# A nanobody against the cytochrome bc1 Rieske subunit

The target is the Rieske iron-sulfur subunit of cytochrome bc1, a complex that couples electron transfer to proton movement across a membrane. The site consists of strands and loops, and the binder is a 114-residue nanobody. All structures and binding outcomes here are computed, with nothing measured at the bench.

Target sequence: MEASRRTIITSAGAVGTVGLISACGTDDADSGSTKSGNGSSEPTAGGATIPSGDVPVGSGTVVDETYVVTQPKEGEFYAFSSVCTHQGCQVRTVTEDKITCPCHSSQFSTTTGEVLAGPATEPLPKYEVSESGGDLTISGK

Starting nanobody: QVQLVESGGGLVQAGGSLRLSCAASGSISSFDMMGWYRQAPGKQRELVAAIIFGGIIEYADSVKGRFTLSRDNAKNTVYLQMNSLKPEDTAVYYCNVQSPSTYWGQGTQVTVSS

Modelled complex:
Amino acid sequence: MEASRRTIITSAGAVGTVGLISACGTDDADSGSTKSGNGSSEPTAGGATIPSGDVPVGSGTVVDETYVVTQPKEGEFYAFSSVCTHQGCQVRTVTEDKITCPCHSSQFSTTTGEVLAGPATEPLPKYEVSESGGDLTISGK
Amino acid sequence: QVQLVESGGGLVQAGGSLRLSCAASGSISSFDMMGWYRQAPGKQRELVAAIIFGGIIEYADSVKGRFTLSRDNAKNTVYLQMNSLKPEDTAVYYCNVQSPSTYWGQGTQVTVSS
């Protein structure tokens, strides 16, 4: 109800702080947006957590405009940078074996991040992802 | 803004056929993806079939050879022809369009009785 202090933003967890702008863009607002609202004081948290049910089987989901998480087969999860290596567009479409960037149609493997079709020539950086308790945790790096 | 109108679901006996339609309204001169997902009770949502940029059509393995996705570009409509239906195809089917935002239909129930 009322944290009453301006302990600022630490209110209950969070509120849609996220959608704000934080990050839309282009800047490495990698800041984990979550500044602290959640007991974080860790300097390089660069990761993310989402419910595993948000990642459809045979498809995938972009997270925080930073990661793309794929589930090409039921129970198999992979994570990559969502930033296309050609010119920095966000990848968007994920099917069983392809992550597709809409800007110039570069395609990348959903399991390795390697280029399947140009114009990109470098793979998407791969991240570790683990599942626990119905959530996926992506380790930034 | 894009609005999606789904139709064609219903009850059918195993071995039968249904055709789903999803019409997208609004200004879609190009799209990243148009297609169908489904979710059965107690199961995860899964991609069924999609047309992605470049005109490539992809299917889930469980429906290959039985389902056919097609598009009428003049009407911004995708169709899913579902043949040789099995009880395992029972699910809510959702139209999905990515352009560049993601839009979902409200879902249409397909029930295949044995």

Numbering runs sequentially along each chain and follows no antibody scheme. At the start, the nanobody's framework lies against target Pro56, Val57 and Ser59, while its CDR1 and CDR2 loops meet target Thr93, Thr95, Lys98, Pro102 and Ser105. Every substitution is in the nanobody, and each variant is compared with the parent sequence, the best design up to that point.

## The loops facing target Arg92 and Pro102

Q: How would you characterise the binding outcome of proline 100 to leucine?

A: Predicted binding is essentially unchanged, so the parent stays. In CDR3, Pro100 only grazes target Arg92. With leucine there, the backbones of Leu100 and neighbouring Ser99 hydrogen-bond to that arginine, but bring no clear benefit.

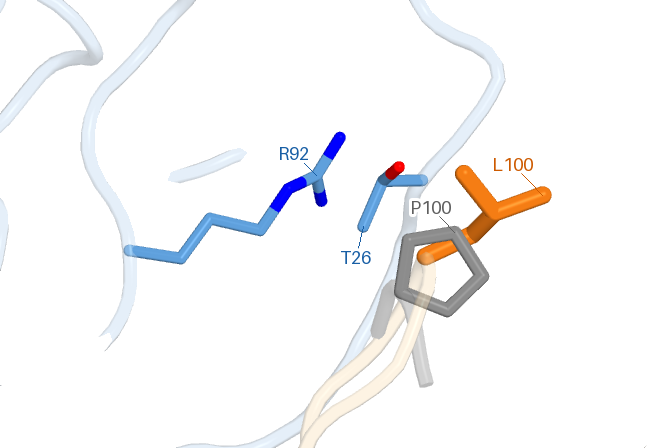
Proline 100 to leucine near target Arg92 and Thr26, with the old binder laid onto the new pose, the old side chain gray, the new one orange and target residues blue. These views use one predicted model apiece and draw its polar contacts as dashes; some don't hold up in repeat predictions, and the text doesn't count them.

Q: Phenylalanine 53 to isoleucine: good idea or bad idea for binding?

A: A good idea, as predicted affinity rises. In CDR2, Phe53 rests against target Ser105, whereas Ile53 meets target Pro102. A smaller aliphatic side chain may fit better against that nonpolar ring. Ile53 is carried forward, and in this new parent the binder's Asp32 forms a salt bridge with target Arg92.

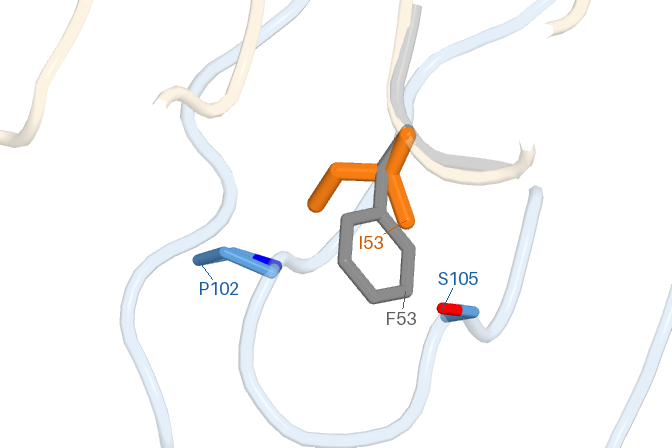
Phenylalanine 53 to isoleucine, with target Pro102 and Ser105.

Q: Briefly, what do aspartate 32 to asparagine, isoleucine 53 to serine and proline 100 to valine do to binding?

A: They severely impair it in the prediction, leaving no reliable pose. Asparagine removes the CDR1 charge that pairs with target Arg92, and serine offers little nonpolar surface to target Pro102. Either could matter, and the valine cannot be cleared. The parent stays.

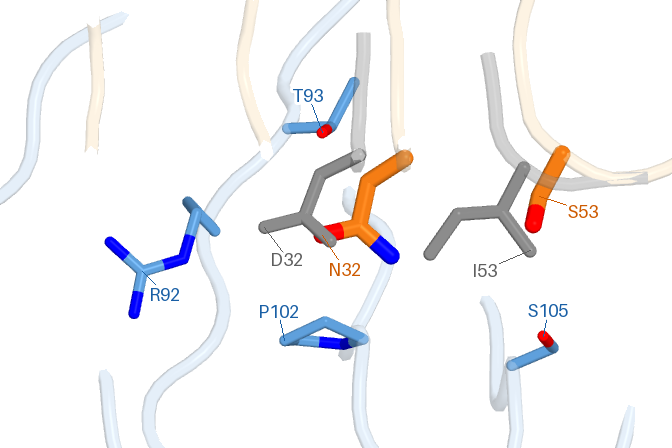
Aspartate 32 to asparagine and isoleucine 53 to serine, with target Arg92, Thr93, Pro102 and Ser105.

Q: Any binding benefit from aspartate 32 to isoleucine with isoleucine 53 to leucine?

A: None. The pair is a large predicted liability, and the binder cannot be placed with confidence. Leucine keeps a nonpolar side chain for target Pro102, but Ile32 cannot form the salt bridge to target Arg92. The pair is dropped.

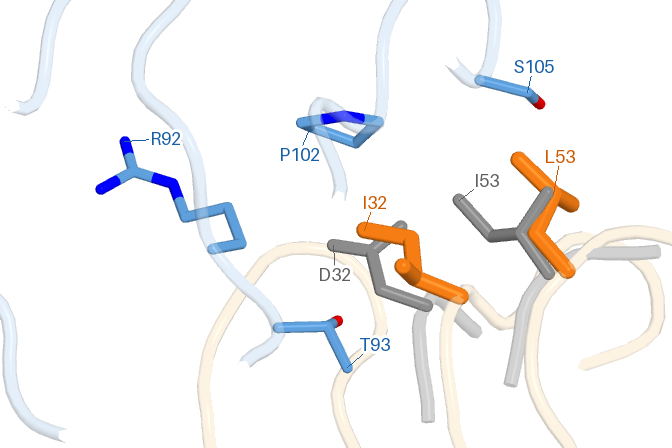
Aspartate 32 to isoleucine and isoleucine 53 to leucine, with target Arg92, Thr93, Pro102 and Ser105.

Q: Claim: the isoleucine 53 to leucine variant binds better than the parent sequence. Agree or disagree?

A: Disagree; it is predicted to be about equal, and Ile53 stays. Leucine leans on target Pro102 just as isoleucine does. Since it is harmless alone, the previous failure points to the loss of Asp32.

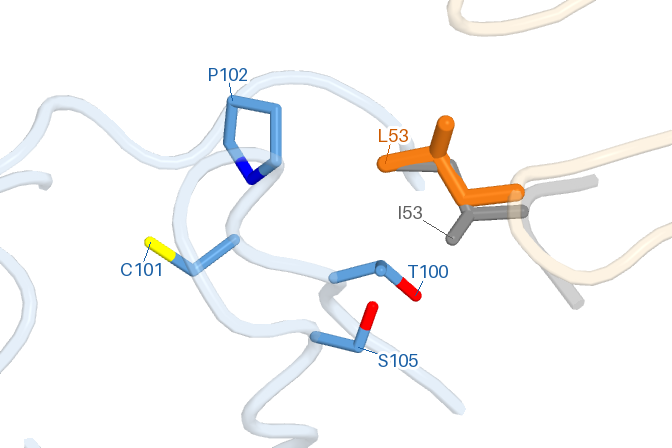
Isoleucine 53 to leucine, with target Thr100, Cys101, Pro102 and Ser105.

## Around target Thr93 and Arg92

Q: Could you assess whether isoleucine 52 to leucine, glutamine 98 to methionine and proline 100 to isoleucine make a better or a worse binder?

A: A far worse predicted binder, with no dependable pose, so the parent stays. In the parent, Ile52 of CDR2 touches target Thr93 and Gln98 of CDR3 hydrogen-bonds to it. Leucine changes the shape of one contact and methionine lacks the amide for the other, but their effects cannot be separated from that of Ile100.

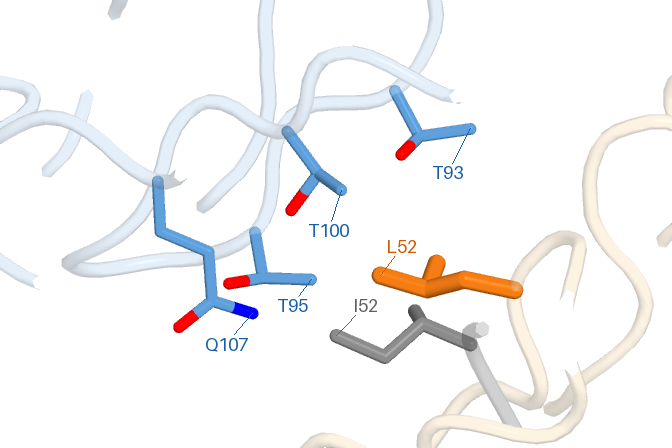
Isoleucine 52 to leucine, with target Thr93, Thr95, Thr100 and Gln107.

Q: How would you characterise the outcome of methionine 33 to threonine, isoleucine 53 to tryptophan and proline 100 to glutamate?

A: Predicted binding is greatly impaired, and the pose is uncertain. Threonine shortens the CDR1 side chain lying on target Thr93, tryptophan may crowd target Pro102, and glutamate adds charge to CDR3. No single cause is isolated, and none of the three is kept.

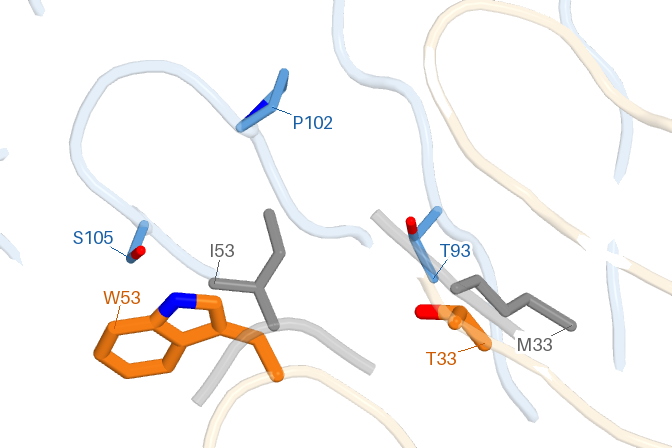
Methionine 33 to threonine and isoleucine 53 to tryptophan, with target Thr93, Pro102 and Ser105.

Q: Methionine 34 to threonine, proline 100 to leucine and serine 101 to arginine: good idea or bad idea?

A: A good idea; modelled affinity rises, and all three are carried forward. The contacts do not explain why. Binder positions 34 (CDR1) and 101 (CDR3) have no persistent target contact before or after, and Leu100 only brushes target Arg92, as proline does. The binder's Ile52 and Gln98 even lose their contacts with target Thr93.

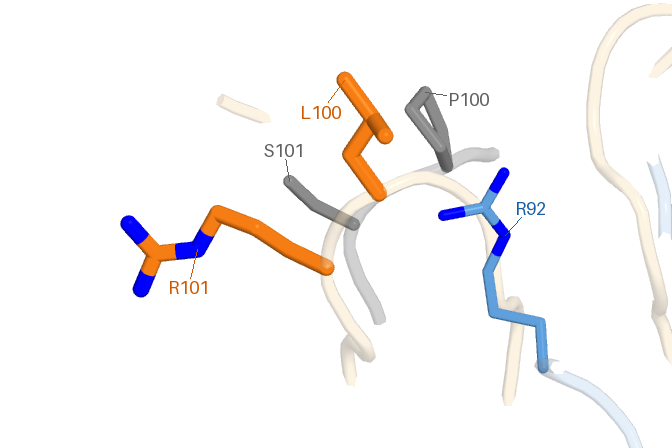
Proline 100 to leucine and serine 101 to arginine, with target Arg92.

Q: Briefly, methionine 33 to threonine with leucine 100 to aspartate, and binding?

A: The pair is predicted to impair it, so the parent stays. Thr33 still meets target Thr93, and Asp100 stays at the fringe of target Arg92 without forming a salt bridge. With the same contacts as before, the cause is unclear.

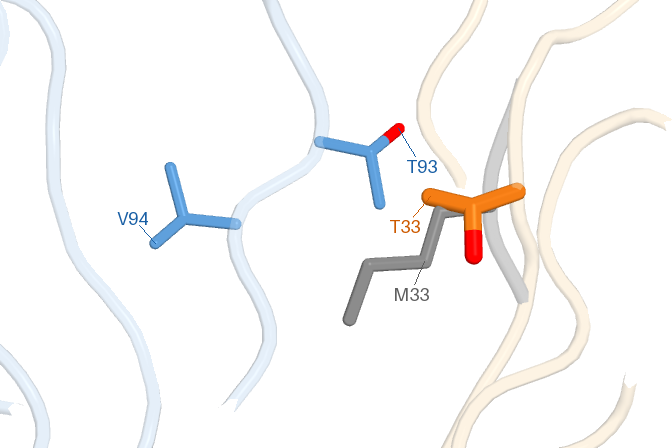
Methionine 33 to threonine, with target Thr93 and Val94.

## CDR1 position 32 and its neighbours at the interface

Q: Any binding benefit from aspartate 32 to arginine with isoleucine 53 to valine?

A: None. Predicted binding falls sharply, no trustworthy pose emerges, and the pair is dropped. Arginine replaces the salt-bridge partner of target Arg92 with a like charge, which probably repels it. The shorter valine may also reach target Pro102 less well.

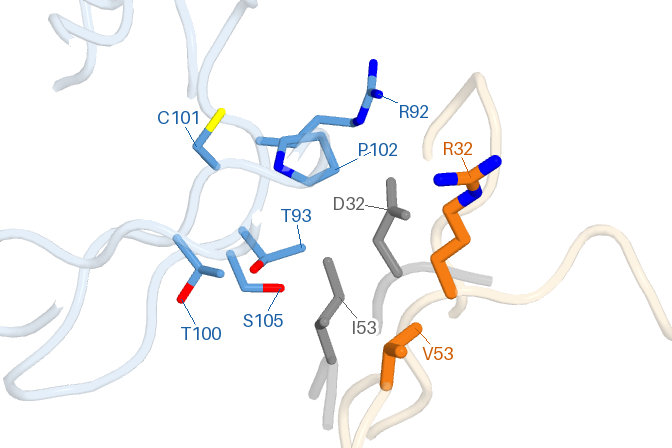
Aspartate 32 to arginine and isoleucine 53 to valine, laid onto the earlier design's pose, with target Arg92, Thr93 and Pro102.

Q: Claim: the variant with aspartate 32 to glutamate and leucine 100 to phenylalanine beats the parent sequence. Agree or disagree?

A: Disagree; predicted binding is about equal, so the parent stays. Glu32 keeps the salt bridge to target Arg92 and, being longer, also reaches target Pro102. Phe100, like leucine, only skims target Arg92. Either acid appears to serve at position 32.

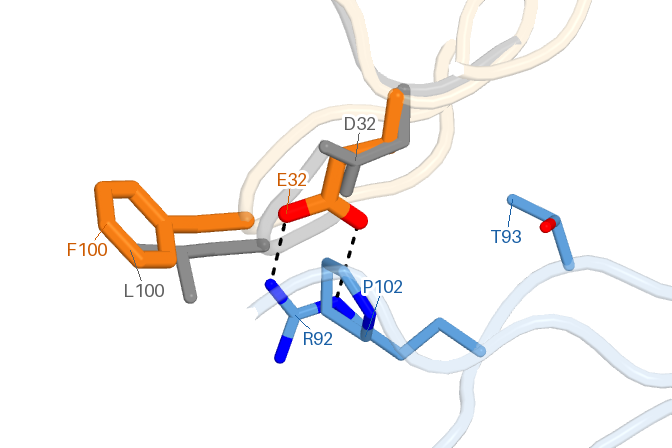
Aspartate 32 to glutamate and leucine 100 to phenylalanine, with target Arg92, Thr93 and Pro102.

Q: Could you assess whether aspartate 32 to glutamate with isoleucine 53 to proline makes a better or a worse binder?

A: A better predicted binder, and both substitutions are carried forward. Glu32 again holds target Arg92 and touches target Pro102. Where Ile53 meets only Pro102, Pro53 nestles against target Thr93 and Thr100 as well. The binder's Ile52 and Gln98 regain target Thr93, although its Glu58 loses a hydrogen bond to target Thr95. The compact proline ring may seat CDR2 more closely, but it is not tested alone.

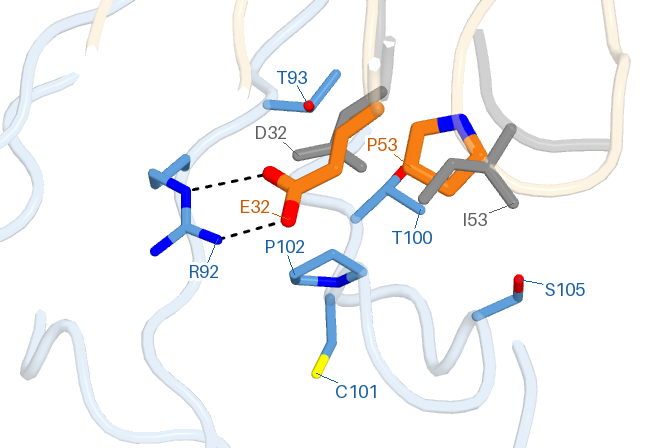
Aspartate 32 to glutamate and isoleucine 53 to proline, with target Arg92, Thr93, Thr100 and Pro102.

## CDR2 along target Thr95, Lys98 and Gln107

Q: How would you characterise the outcome of glutamate 32 to leucine with glutamate 58 to arginine?

A: Predicted binding is severely impaired, with no reliable placement, so the parent stays. Leu32 cannot pair with target Arg92. Arg58 might suit nearby target Asp97, but it gives up the salt bridge that Glu58 makes with target Lys98. Either loss could contribute.

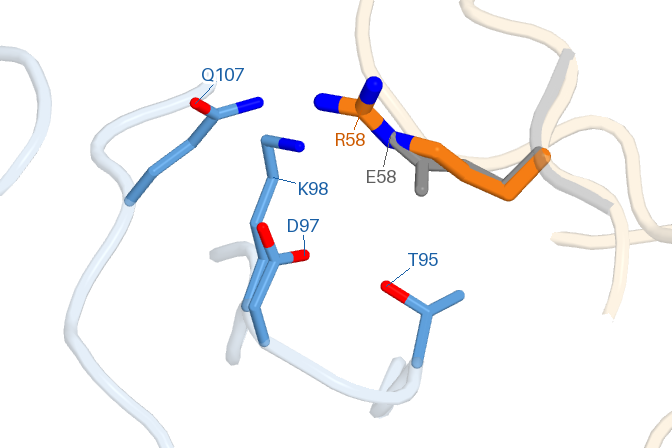
Glutamate 58 to arginine, laid onto the earlier design's pose, with target Thr95, Asp97, Lys98 and Gln107.

Q: Isoleucine 52 to phenylalanine, glycine 54 to tyrosine and isoleucine 56 to leucine: good idea or bad idea?

A: A bad idea; predicted binding drops steeply, the pose is uncertain, and the variant is discarded. In the parent, Ile52 sits on target Thr93, while Gly54 and Ile56 lightly brush target Ser105 and Gln107, respectively. The new aromatic rings may crowd this surface, or the loop may need glycine's flexibility.

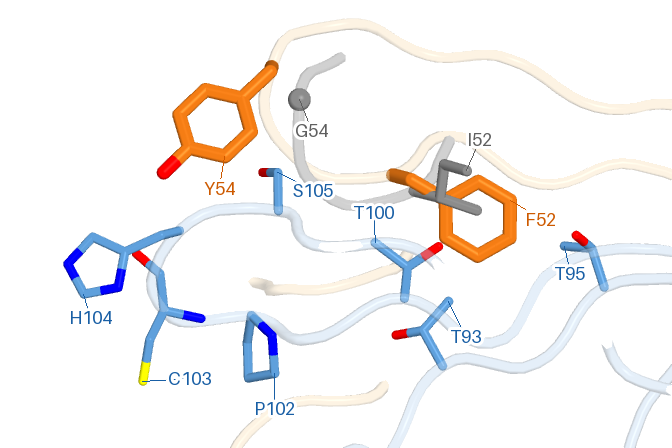
Isoleucine 52 to phenylalanine and glycine 54 to tyrosine, laid onto the earlier design's pose, with target Thr93, Thr100, Pro102 and Ser105.

Q: Briefly, isoleucine 56 to arginine and binding?

A: No real effect is predicted, and Ile56 stays. Its faint contact with target Gln107 disappears and arginine finds no lasting partner, suggesting that this position contributes little.

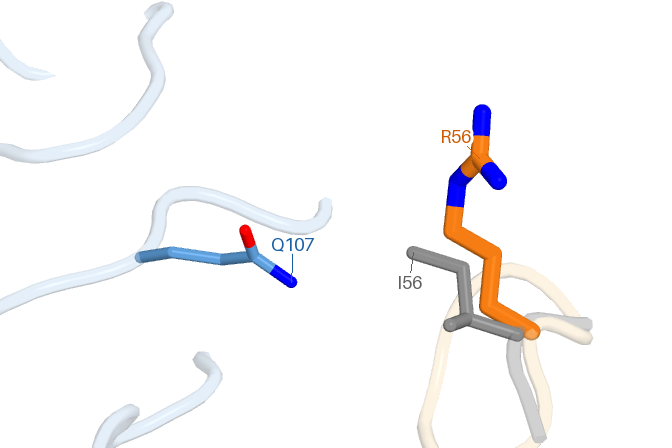
Isoleucine 56 to arginine, with target Gln107.

## What this target wants

The best design carries Glu32, Thr34, Pro53, Leu100 and Arg101. Its modelled interface is confident, and it is predicted to bind far better than the start.

Final nanobody: QVQLVESGGGLVQAGGSLRLSCAASGSISSFEMTGWYRQAPGKQRELVAAIIPGGIIEYADSVKGRFTLSRDNAKNTVYLQMNSLKPEDTAVYYCNVQSLRTYWGQGTQVTVSS

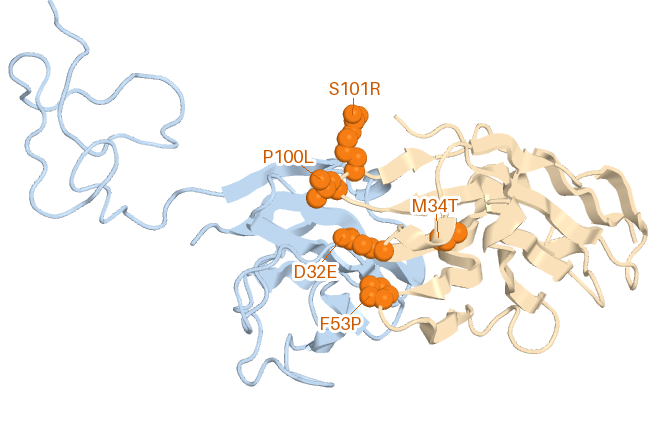
The final complex, with the target pale blue, the binder pale orange and side chains that differ from the start as orange spheres.

The predictions favor an acid at binder position 32, facing target Arg92, and a compact nonpolar residue at 53, against target Pro102. Proline does best there, alongside Glu32, while isoleucine and leucine also serve. The best design also keeps Met33, Ile52 and Gln98 on target Thr93, and Glu58 paired with target Lys98. Thr34, Leu100 and Arg101 help as a group, for unclear reasons.

The framework supplies the rest of the modelled interface, though it is never varied. Tyr37 meets target Pro56 and Ser59, Gln44 hydrogen-bonds to target Gln71 and Glu74, and Arg45 and Leu47 make backbone hydrogen bonds with target Val57.

Above all, the predictions argue against removing or reversing the negative charge at 32. They also discourage bulky aromatics at 52 to 54, threonine at 33, an acid at 100 and arginine at 58, although these warnings rest largely on variants with several substitutions.